Target: a heavy metal transport/detoxification protein from Myxococcota, possibly a single domain of it.

Target sequence: MCTTNERREITLDVQGMTCAICAQRVSGALRAVDGVLEVQVQVREGRATVSHSGASTDALIHALERVGYTAAQAA

Starting minibinder: SPEAAARKYADIVEDQVRNLESNVRQVPPEHQPISRAVSRKLVREQRREVRIARKRGLSEEEIMERMDRAHDEAMREHDERVAAVDAANQ

Co-folded model of the target and the binder:
């Protein structure tokens, strides 16, 4: 990683995340994407907050789609 | 490399351990004991899969597939036990 020391944050709306096991799967899939530093999941809100340095939004969405969750960047 | 892949997934599993109680607390109280039990069992299975990956030199794709199977089984067990609790409470 040759980017700056700055961290970026993106919040994703995640459909179908209704349980703690779902949250583990979502978190793990996002964490596996290059550049992801930390993931926090808000199960009740259906959201995941991703701290990253250089991670692609498209890669994050595709990682969730691979494991069966539809996601979009939150407004 | 197989060593880097195993380390990556070991780190992912340990992040899930750190977040286990936070995730459990966000579900309905009547489901929390099931969620905790299944989550802990899943962690034990995932830790075992990391050990296997290191010993056998598995590729990242193979590790991912094994983790997917572990998650699928955990989800199935969770859903079955929740359904049983919900039925008993009617």
């Amino acid at each position: 990683m040759c980017t700056t020391n700055e961290r970026r944050e993106i919040t994703l709306d995640v459909q179908g995340m209704t349980c703690a096991i779902c949250a583990q799967r979502v978190s793990g899939a996002l964490r596996a994407v290059d550049g992801v530093l930390e993931v926090q999941v808000q199960v009740r809100e259906g959201r995941a907050t991703v701290s990253h340095s250089g991670a692609s939004t498209d890669a994050l969405i595709h990682a969730l789609e691979r494991v069966g969750y539809t996601a979009a960047q939150a407004a | 490399s197989p060593e880097a892949a195993a380390r990556k997934y070991a780190d992912i599993v340990e992040d899930q351990v750190r977040n286990l109680e936070s995730n459990v607390r966000q579900v309905p109280p009547e489901h929390q004991p099931i969620s905790r039990a299944v989550s802990r069992k899943l962690v034990r299975e995932q830790r075992r899969e990391v050990r296997i990956a290191r010993k056998r030199g598995l590729s990242e794709e193979e590790i991912m597939e094994r983790m997917d199977r572990a998650h699928d089984e955990a989800m199935r067990e969770h859903d079955e036990r929740v359904a049983a609790v919900d039925a008993a409470n009617q």

All structures and binding effects here are predictions from computer models, not measurements.

## Mutant 1

Q: Binder Q26, in helix 1, hydrogen-bonds to the backbone of target V41 and V43 and also bonds with target R44. What is the predicted consequence of Q26->Y?

A: Binding becomes much weaker, so the starting design remains the parent. Y26 only grazes target V43 and R44, and binder V27 loses target A20. The bulky ring probably cannot reproduce the amide's backbone bonds.

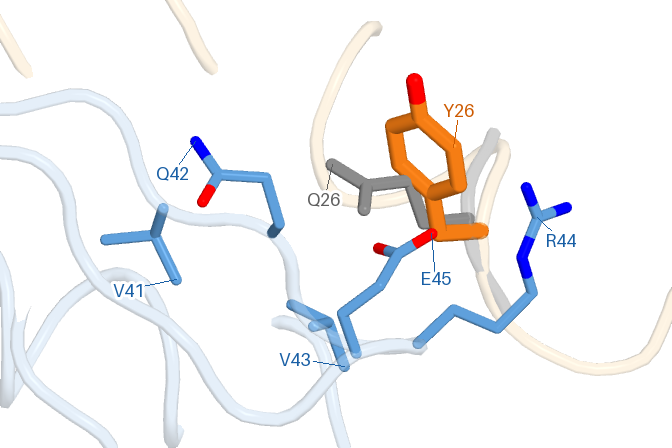
Q26->Y beside target V41, V43 and R44, with the old side chain gray, the new one orange and target residues blue. The close-ups each come from a single predicted structure, whose polar contacts are dashed; only those that persist from model to model count as bonds in the text.

## Mutant 2

Q: In helix 1, binder N19 brushes target V39 and Q40, and binder V24 brushes target A20. Is the target predicted to be bound less tightly after N19->H/V24->I?

A: No, about equally tightly, and the parent stays. Both new side chains remain just as marginal, which likely explains the lack of effect.

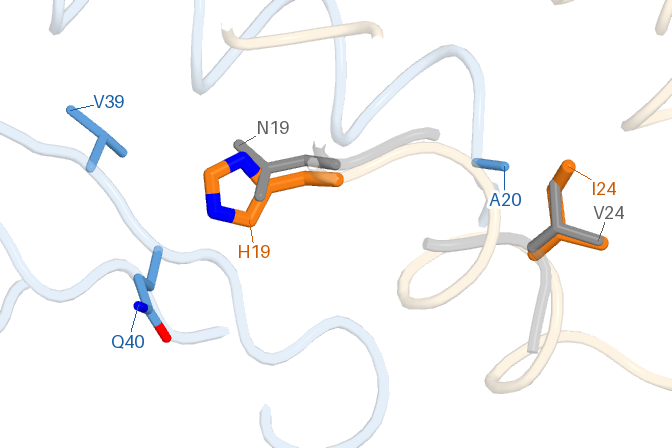
N19->H/V24->I near target A20, V39 and Q40.

## Mutant 3

Q: Binder K8, in helix 1, rests against target A32 and hydrogen-bonds to its backbone, while binder Q26 bonds to target V41, V43 and R44. Evaluate K8->F/Q26->S: is the predicted binder better, worse or equivalent?

A: Far worse, and it is dropped. The model finds no reliable placement on the target, so new contacts are unknown. Losing polar anchors at both ends of the helix may be responsible, but the swaps cannot be judged separately.

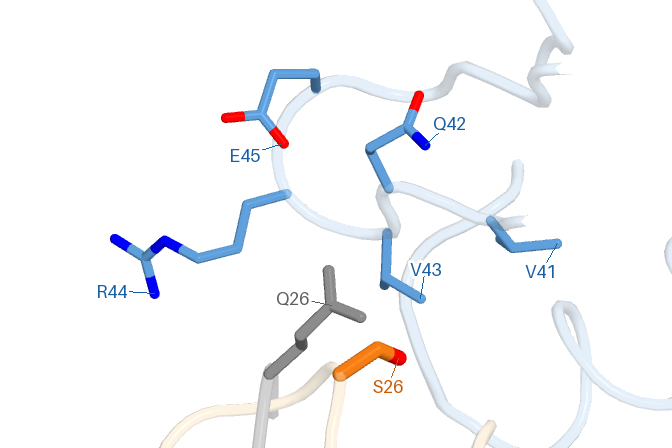
Q26->S beside target V41, V43 and R44.

## Mutant 4

Q: Binder K8 bonds to target A32, and binder M64, in helix 3, lies against target R66. If K8->M/M64->E were made, would predicted binding suffer?

A: Yes, it would, so the parent stays. M8 still touches target A32 but loses the hydrogen bond. E64 forms no lasting contact, despite a charge that could complement target R66. Either loss could matter.

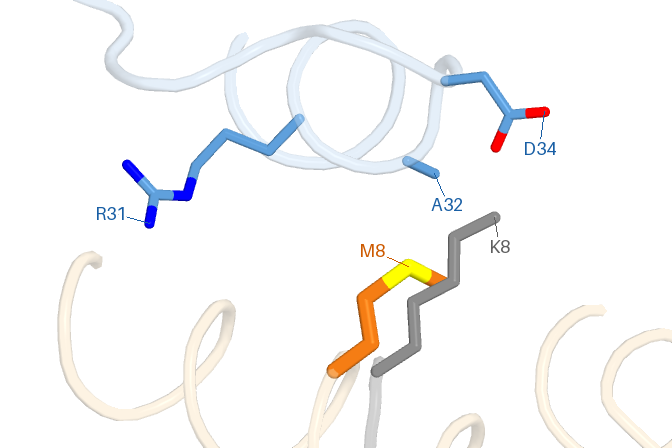
K8->M near target R31, A32 and D34.

## Mutant 5

Q: Binder D68, in helix 3, forms salt bridges with target R25 and R66. What does D68->Y do to predicted binding?

A: Binding becomes weaker, and the swap is discarded. Y68 leans on target V67, but that nonpolar contact apparently cannot replace a negative charge between arginines.

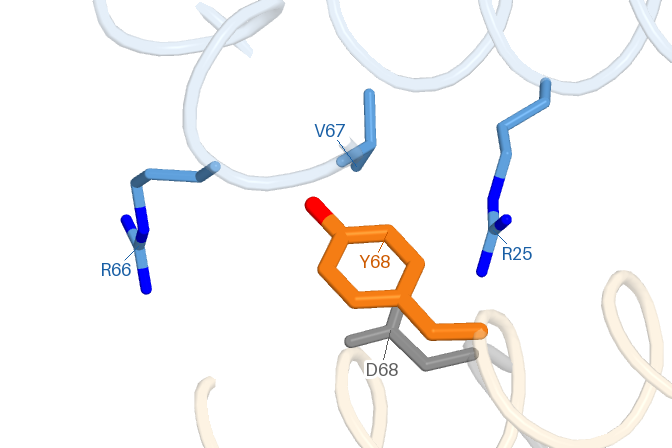
D68->Y among target R25, R66 and V67.

## Mutant 6

Q: Binder S39, in helix 2, hydrogen-bonds to target Q24. Is the target expected to be held less tightly after S39->P?

A: Yes, less tightly, so the parent stands. P39 meets target I21, while binder V38 loses it. Proline cannot donate a hydrogen bond and tends to distort helices, and both effects may contribute.

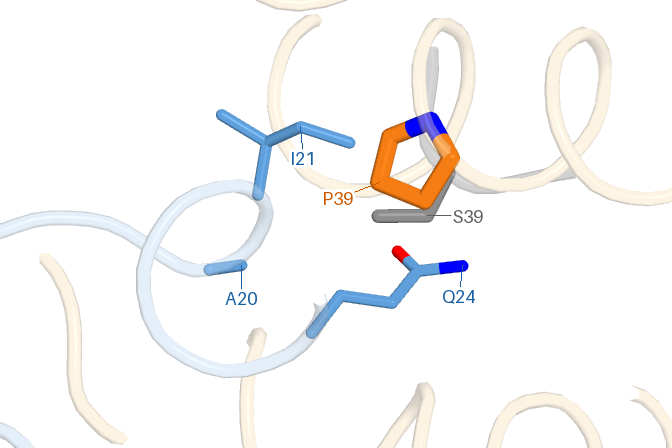
S39->P near target A20, I21 and Q24.

## Mutant 7

Q: Binder V27, in the loop after helix 1, sits against target C19 and A20. Evaluate V27->L: better, worse or equivalent in the model?

A: A worse predicted binder, and it is not kept. L27 touches the same residues, while binder Q26 loses its bond to target V41 and binder K8 gains a salt bridge with target D34. These mixed changes do not clearly explain the result.

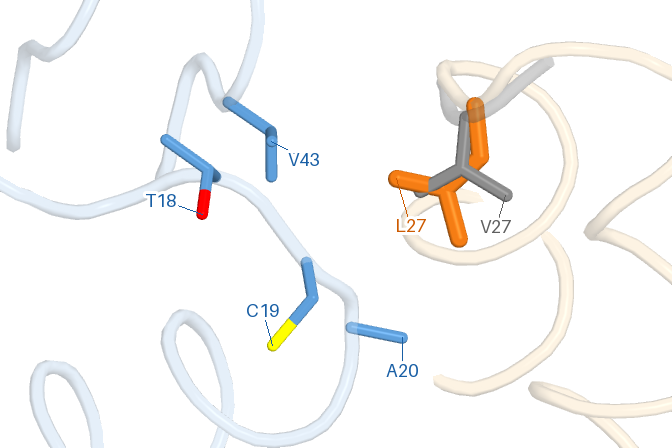
V27->L beside target C19, A20 and V43.

## Mutant 8

Q: Binder R25, in helix 1, only skims target R44. If R25->P were made, would modelled binding suffer?

A: Yes, it would, and the parent stays. P25 is equally peripheral, but nearby contacts shift: binder N19 and N23 gain bonds to the target backbone, while binder Q26 loses target V41 and binder V27 loses target A20. Proline probably disturbs the end of the helix.

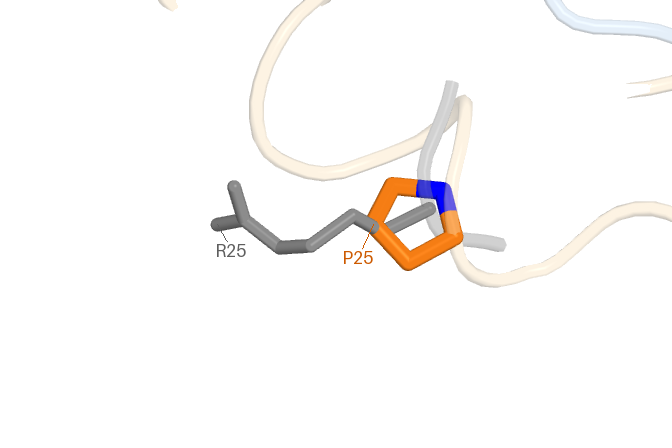
R25->P, with no target residue close enough to be drawn.

## Mutant 9

Q: Binder N19 makes only glancing contact with target V39 and Q40. What consequence is predicted for N19->V?

A: Binding becomes stronger, and this mutant is the new parent. V19 nestles against target A23, Q24 and S27, and binder Q16 adds contact with target Q24. A compact nonpolar side chain seems to suit this patch of target helix better than asparagine or histidine.

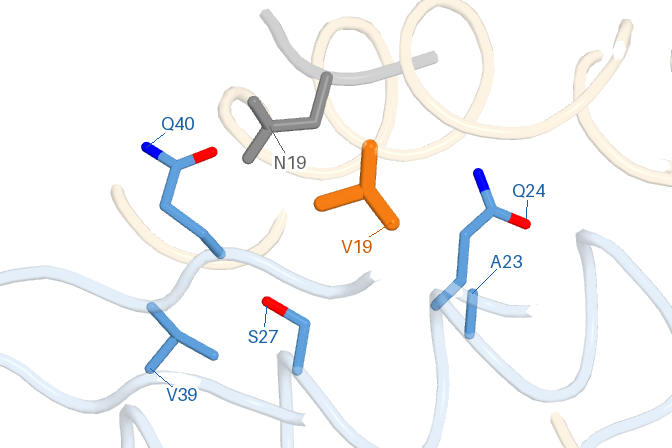
N19->V among target A23, Q24, S27, V39 and Q40.

## Mutant 10

Q: Binder I12, in helix 1, lies against target R31 and A32. Will the target be bound less tightly in the model after I12->A?

A: Yes, far less tightly, so I12 stays. Binder A12 reaches only target R31, and binder V19 loses target A23. Binder Y9 picks up target A32, but isoleucine's nonpolar bulk appears necessary to seat the helix.

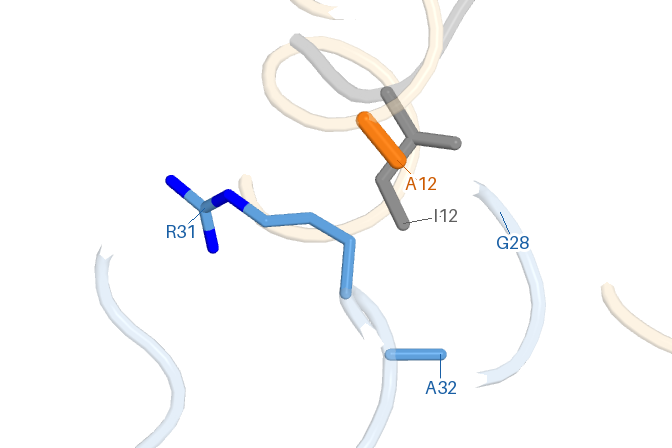
I12->A beside target G28, R31 and A32.

## Mutant 11

Q: Binder I12 covers target R31 and A32, and binder D72, in helix 3, forms a salt bridge with target R25. Evaluate I12->E/D72->M: is the predicted binder better, worse or equivalent?

A: Far worse, and it is discarded. E12 hardly reaches target G28 and R31, M72 loses the salt bridge, and binder K8 lets go of target A32. This fits a need for nonpolar bulk at position 12, though the lost charge at 72 may share the blame.

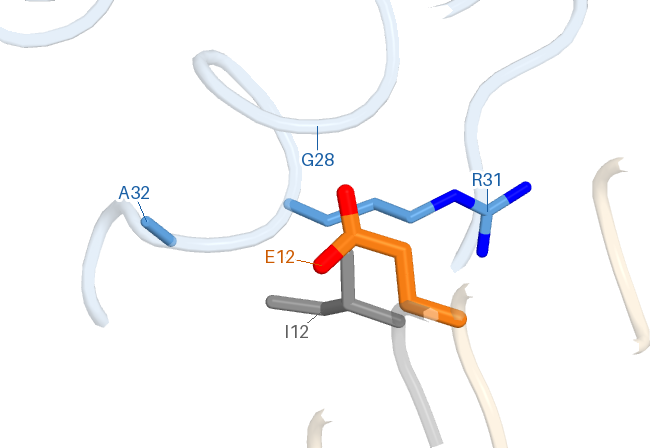
I12->E beside target G28, R31 and A32.

## Mutant 12

Q: Binder A70, in helix 3, has no persistent contact with the target. If A70->I were made, would predicted binding suffer?

A: No, it would hold about steady, and the parent is unchanged. I70 does not engage the target either, so its extra bulk presumably goes unused.

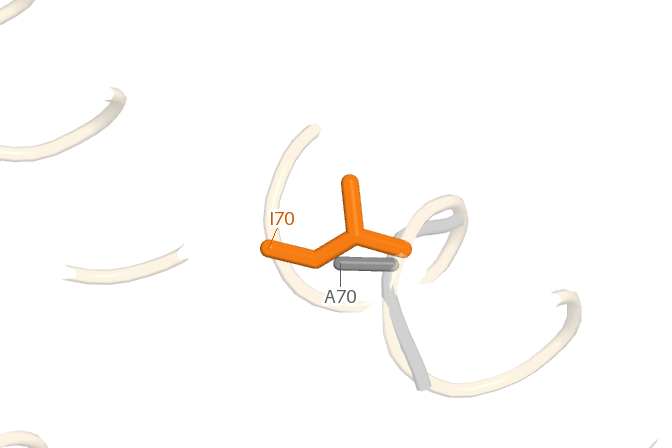
A70->I, with no target residue near enough to be shown.

## Mutant 13

Q: Binder S39 hydrogen-bonds to target Q24, and binder M64 rests on target R66. What is the computed consequence of S39->N/M64->Q?

A: Binding becomes much weaker, and both swaps are dropped. N39 and Q64 keep the same partners, although binder R18 and Q26 lose bonds to the backbone of target V39 and V43, respectively. The contacts do not explain so large a fall or single out either swap.

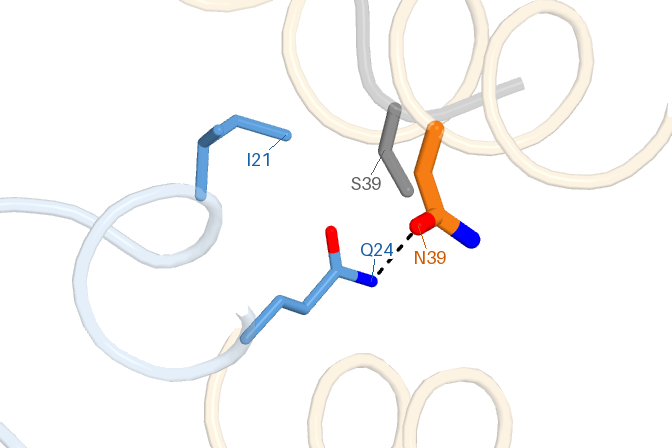
S39->N near target I21 and Q24.

## Mutant 14

Q: Binder L20, in helix 1, just grazes target A20 and Q24. Is the target predicted to be bound less tightly after L20->F?

A: No, more tightly, and this becomes the parent. F20 presses against target A20, I21 and Q24, while binder V19 trades target Q24 for V41. The larger ring probably fills space that leucine leaves open.

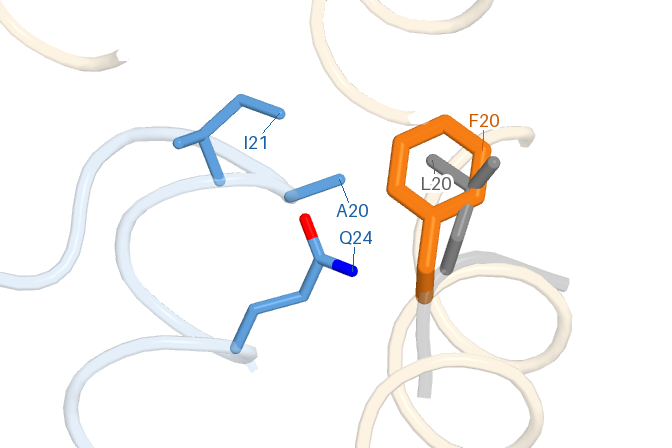
L20->F against target A20, I21 and Q24.

## Mutant 15

Q: Binder F20 now contacts target A20, I21 and Q24. Evaluate F20->Q: better, worse or equivalent by prediction?

A: A worse binder, so F20 stays. Binder Q20 retains only target Q24. A slimmer, polar side chain seems unable to cover the nonpolar surface of target A20 and I21.

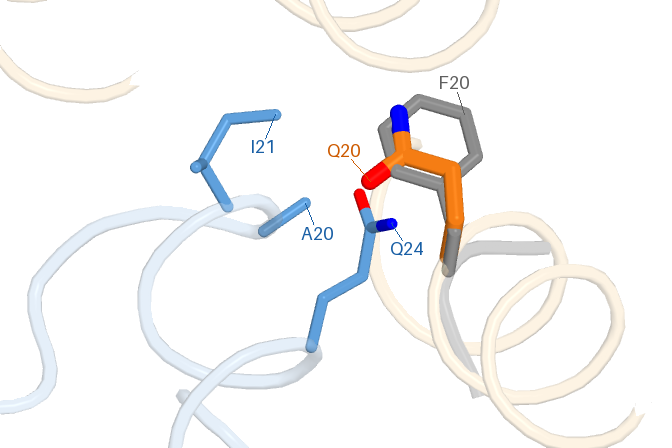
F20->Q beside target A20, I21 and Q24.

## Mutant 16

Q: Binder V19 touches target A23, S27 and V41, and binder M75, in helix 3, touches target I21 and C22. If V19->S/M75->G were made, would modelled binding suffer?

A: Yes, it would, and the parent stands. S19 has no stable partner, G75 scarcely reaches target I21, and binder Q16 loses its hold on target Q24. Both swaps remove nonpolar surface, and glycine can loosen a helix, so either may be responsible.

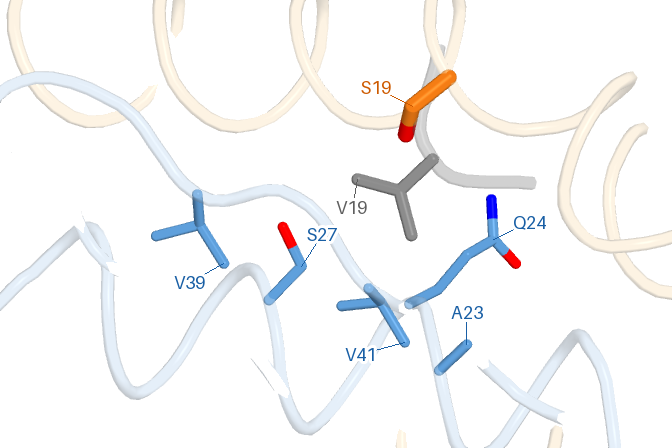
V19->S near target A23, S27 and V41.

## Mutant 17

Q: Binder V27 now touches only target C19, and binder M75 lies against target I21 and C22. What consequence does V27->E/M75->E have for predicted binding?

A: Binding becomes stronger, and both swaps enter the parent. E27 keeps target C19 and hydrogen-bonds to the backbone of target A20. E75 gives up methionine's contacts for a salt bridge with target R25. The new polar bonds plausibly outweigh the lost packing, though neither swap is tested alone.

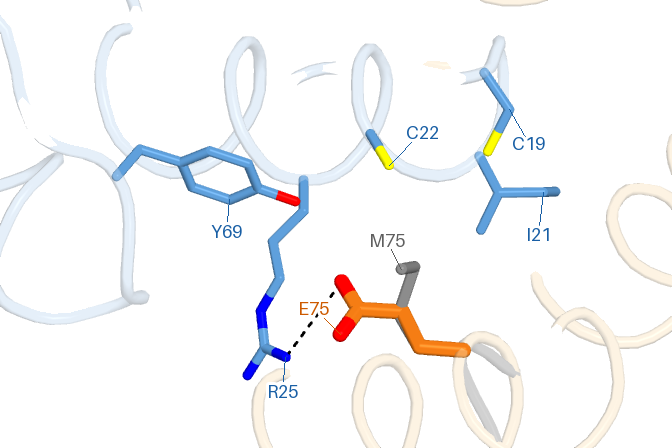
M75->E near target I21, C22 and R25.

## Mutant 18

Q: In this parent, binder Q26 simply rests against target R44. Is the target expected to be bound less tightly after Q26->N?

A: No, about equally tightly, so Q26 stays. N26 makes the same contact. Binder N23 now supplies the bonds to the backbone of target V41 and V43, which may make position 26 more tolerant than at the start.

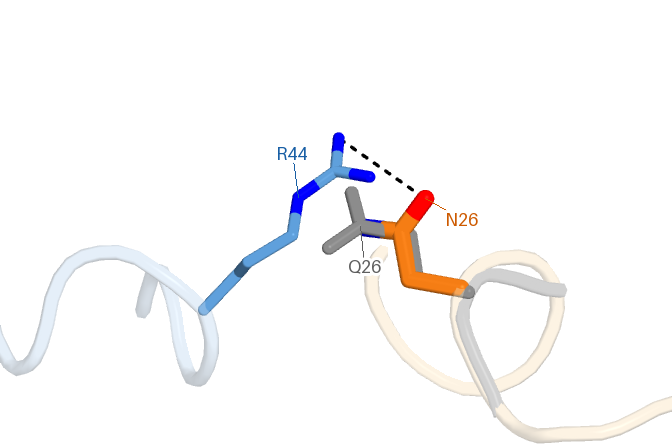
Q26->N beside target R44.

## What the target wants

Mutant 17 is the best design, carrying N19->V/L20->F/V27->E/M75->E, and it is predicted to bind far better than the starting design.

Final sequence: SPEAAARKYADIVEDQVRVFESNVRQEPPEHQPISRAVSRKLVREQRREVRIARKRGLSEEEIMERMDRAHDEAEREHDERVAAVDAANQ

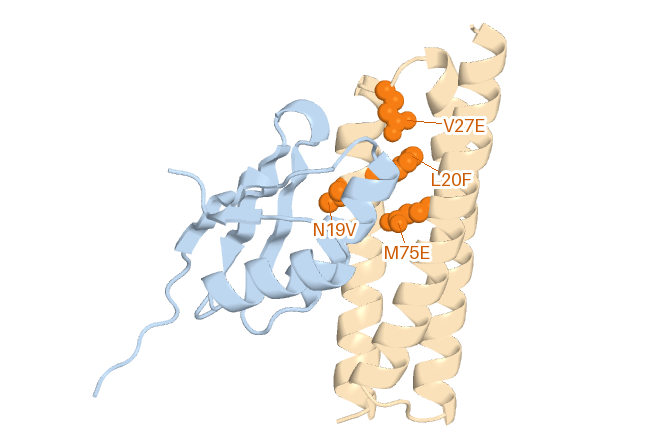
The whole final complex, with the target pale blue, the binder pale orange and the side chains that differ from the start as orange spheres.

The predictions favor a nonpolar stripe along binder helix 1. It needs isoleucine's bulk at 12 against target G28, R31 and A32, a compact valine at 19 against target A23, S27 and V41, and an aromatic ring at 20 over target A20, I21 and Q24.

They also favor acidic side chains on helix 3. Binder D68, D72 and E75 gather around target R25, and D68 also pairs with target R66, although only D68 is tested alone. Polar contacts complete the modelled interface: binder K8 with target A32 and D34, binder D15 with target R31, binder S39 with target Q24, and binder N23 and E27 with the target backbone.

The predictions argue against shrinking position 12, making 20 polar, placing tyrosine at 26 or 68, using leucine at 27, and putting proline at helical positions 25 or 39. Changes to binder K8 and M64 fare poorly too, but only ever alongside another swap. Extra bulk that misses the target, as at position 70, brings no predicted gain.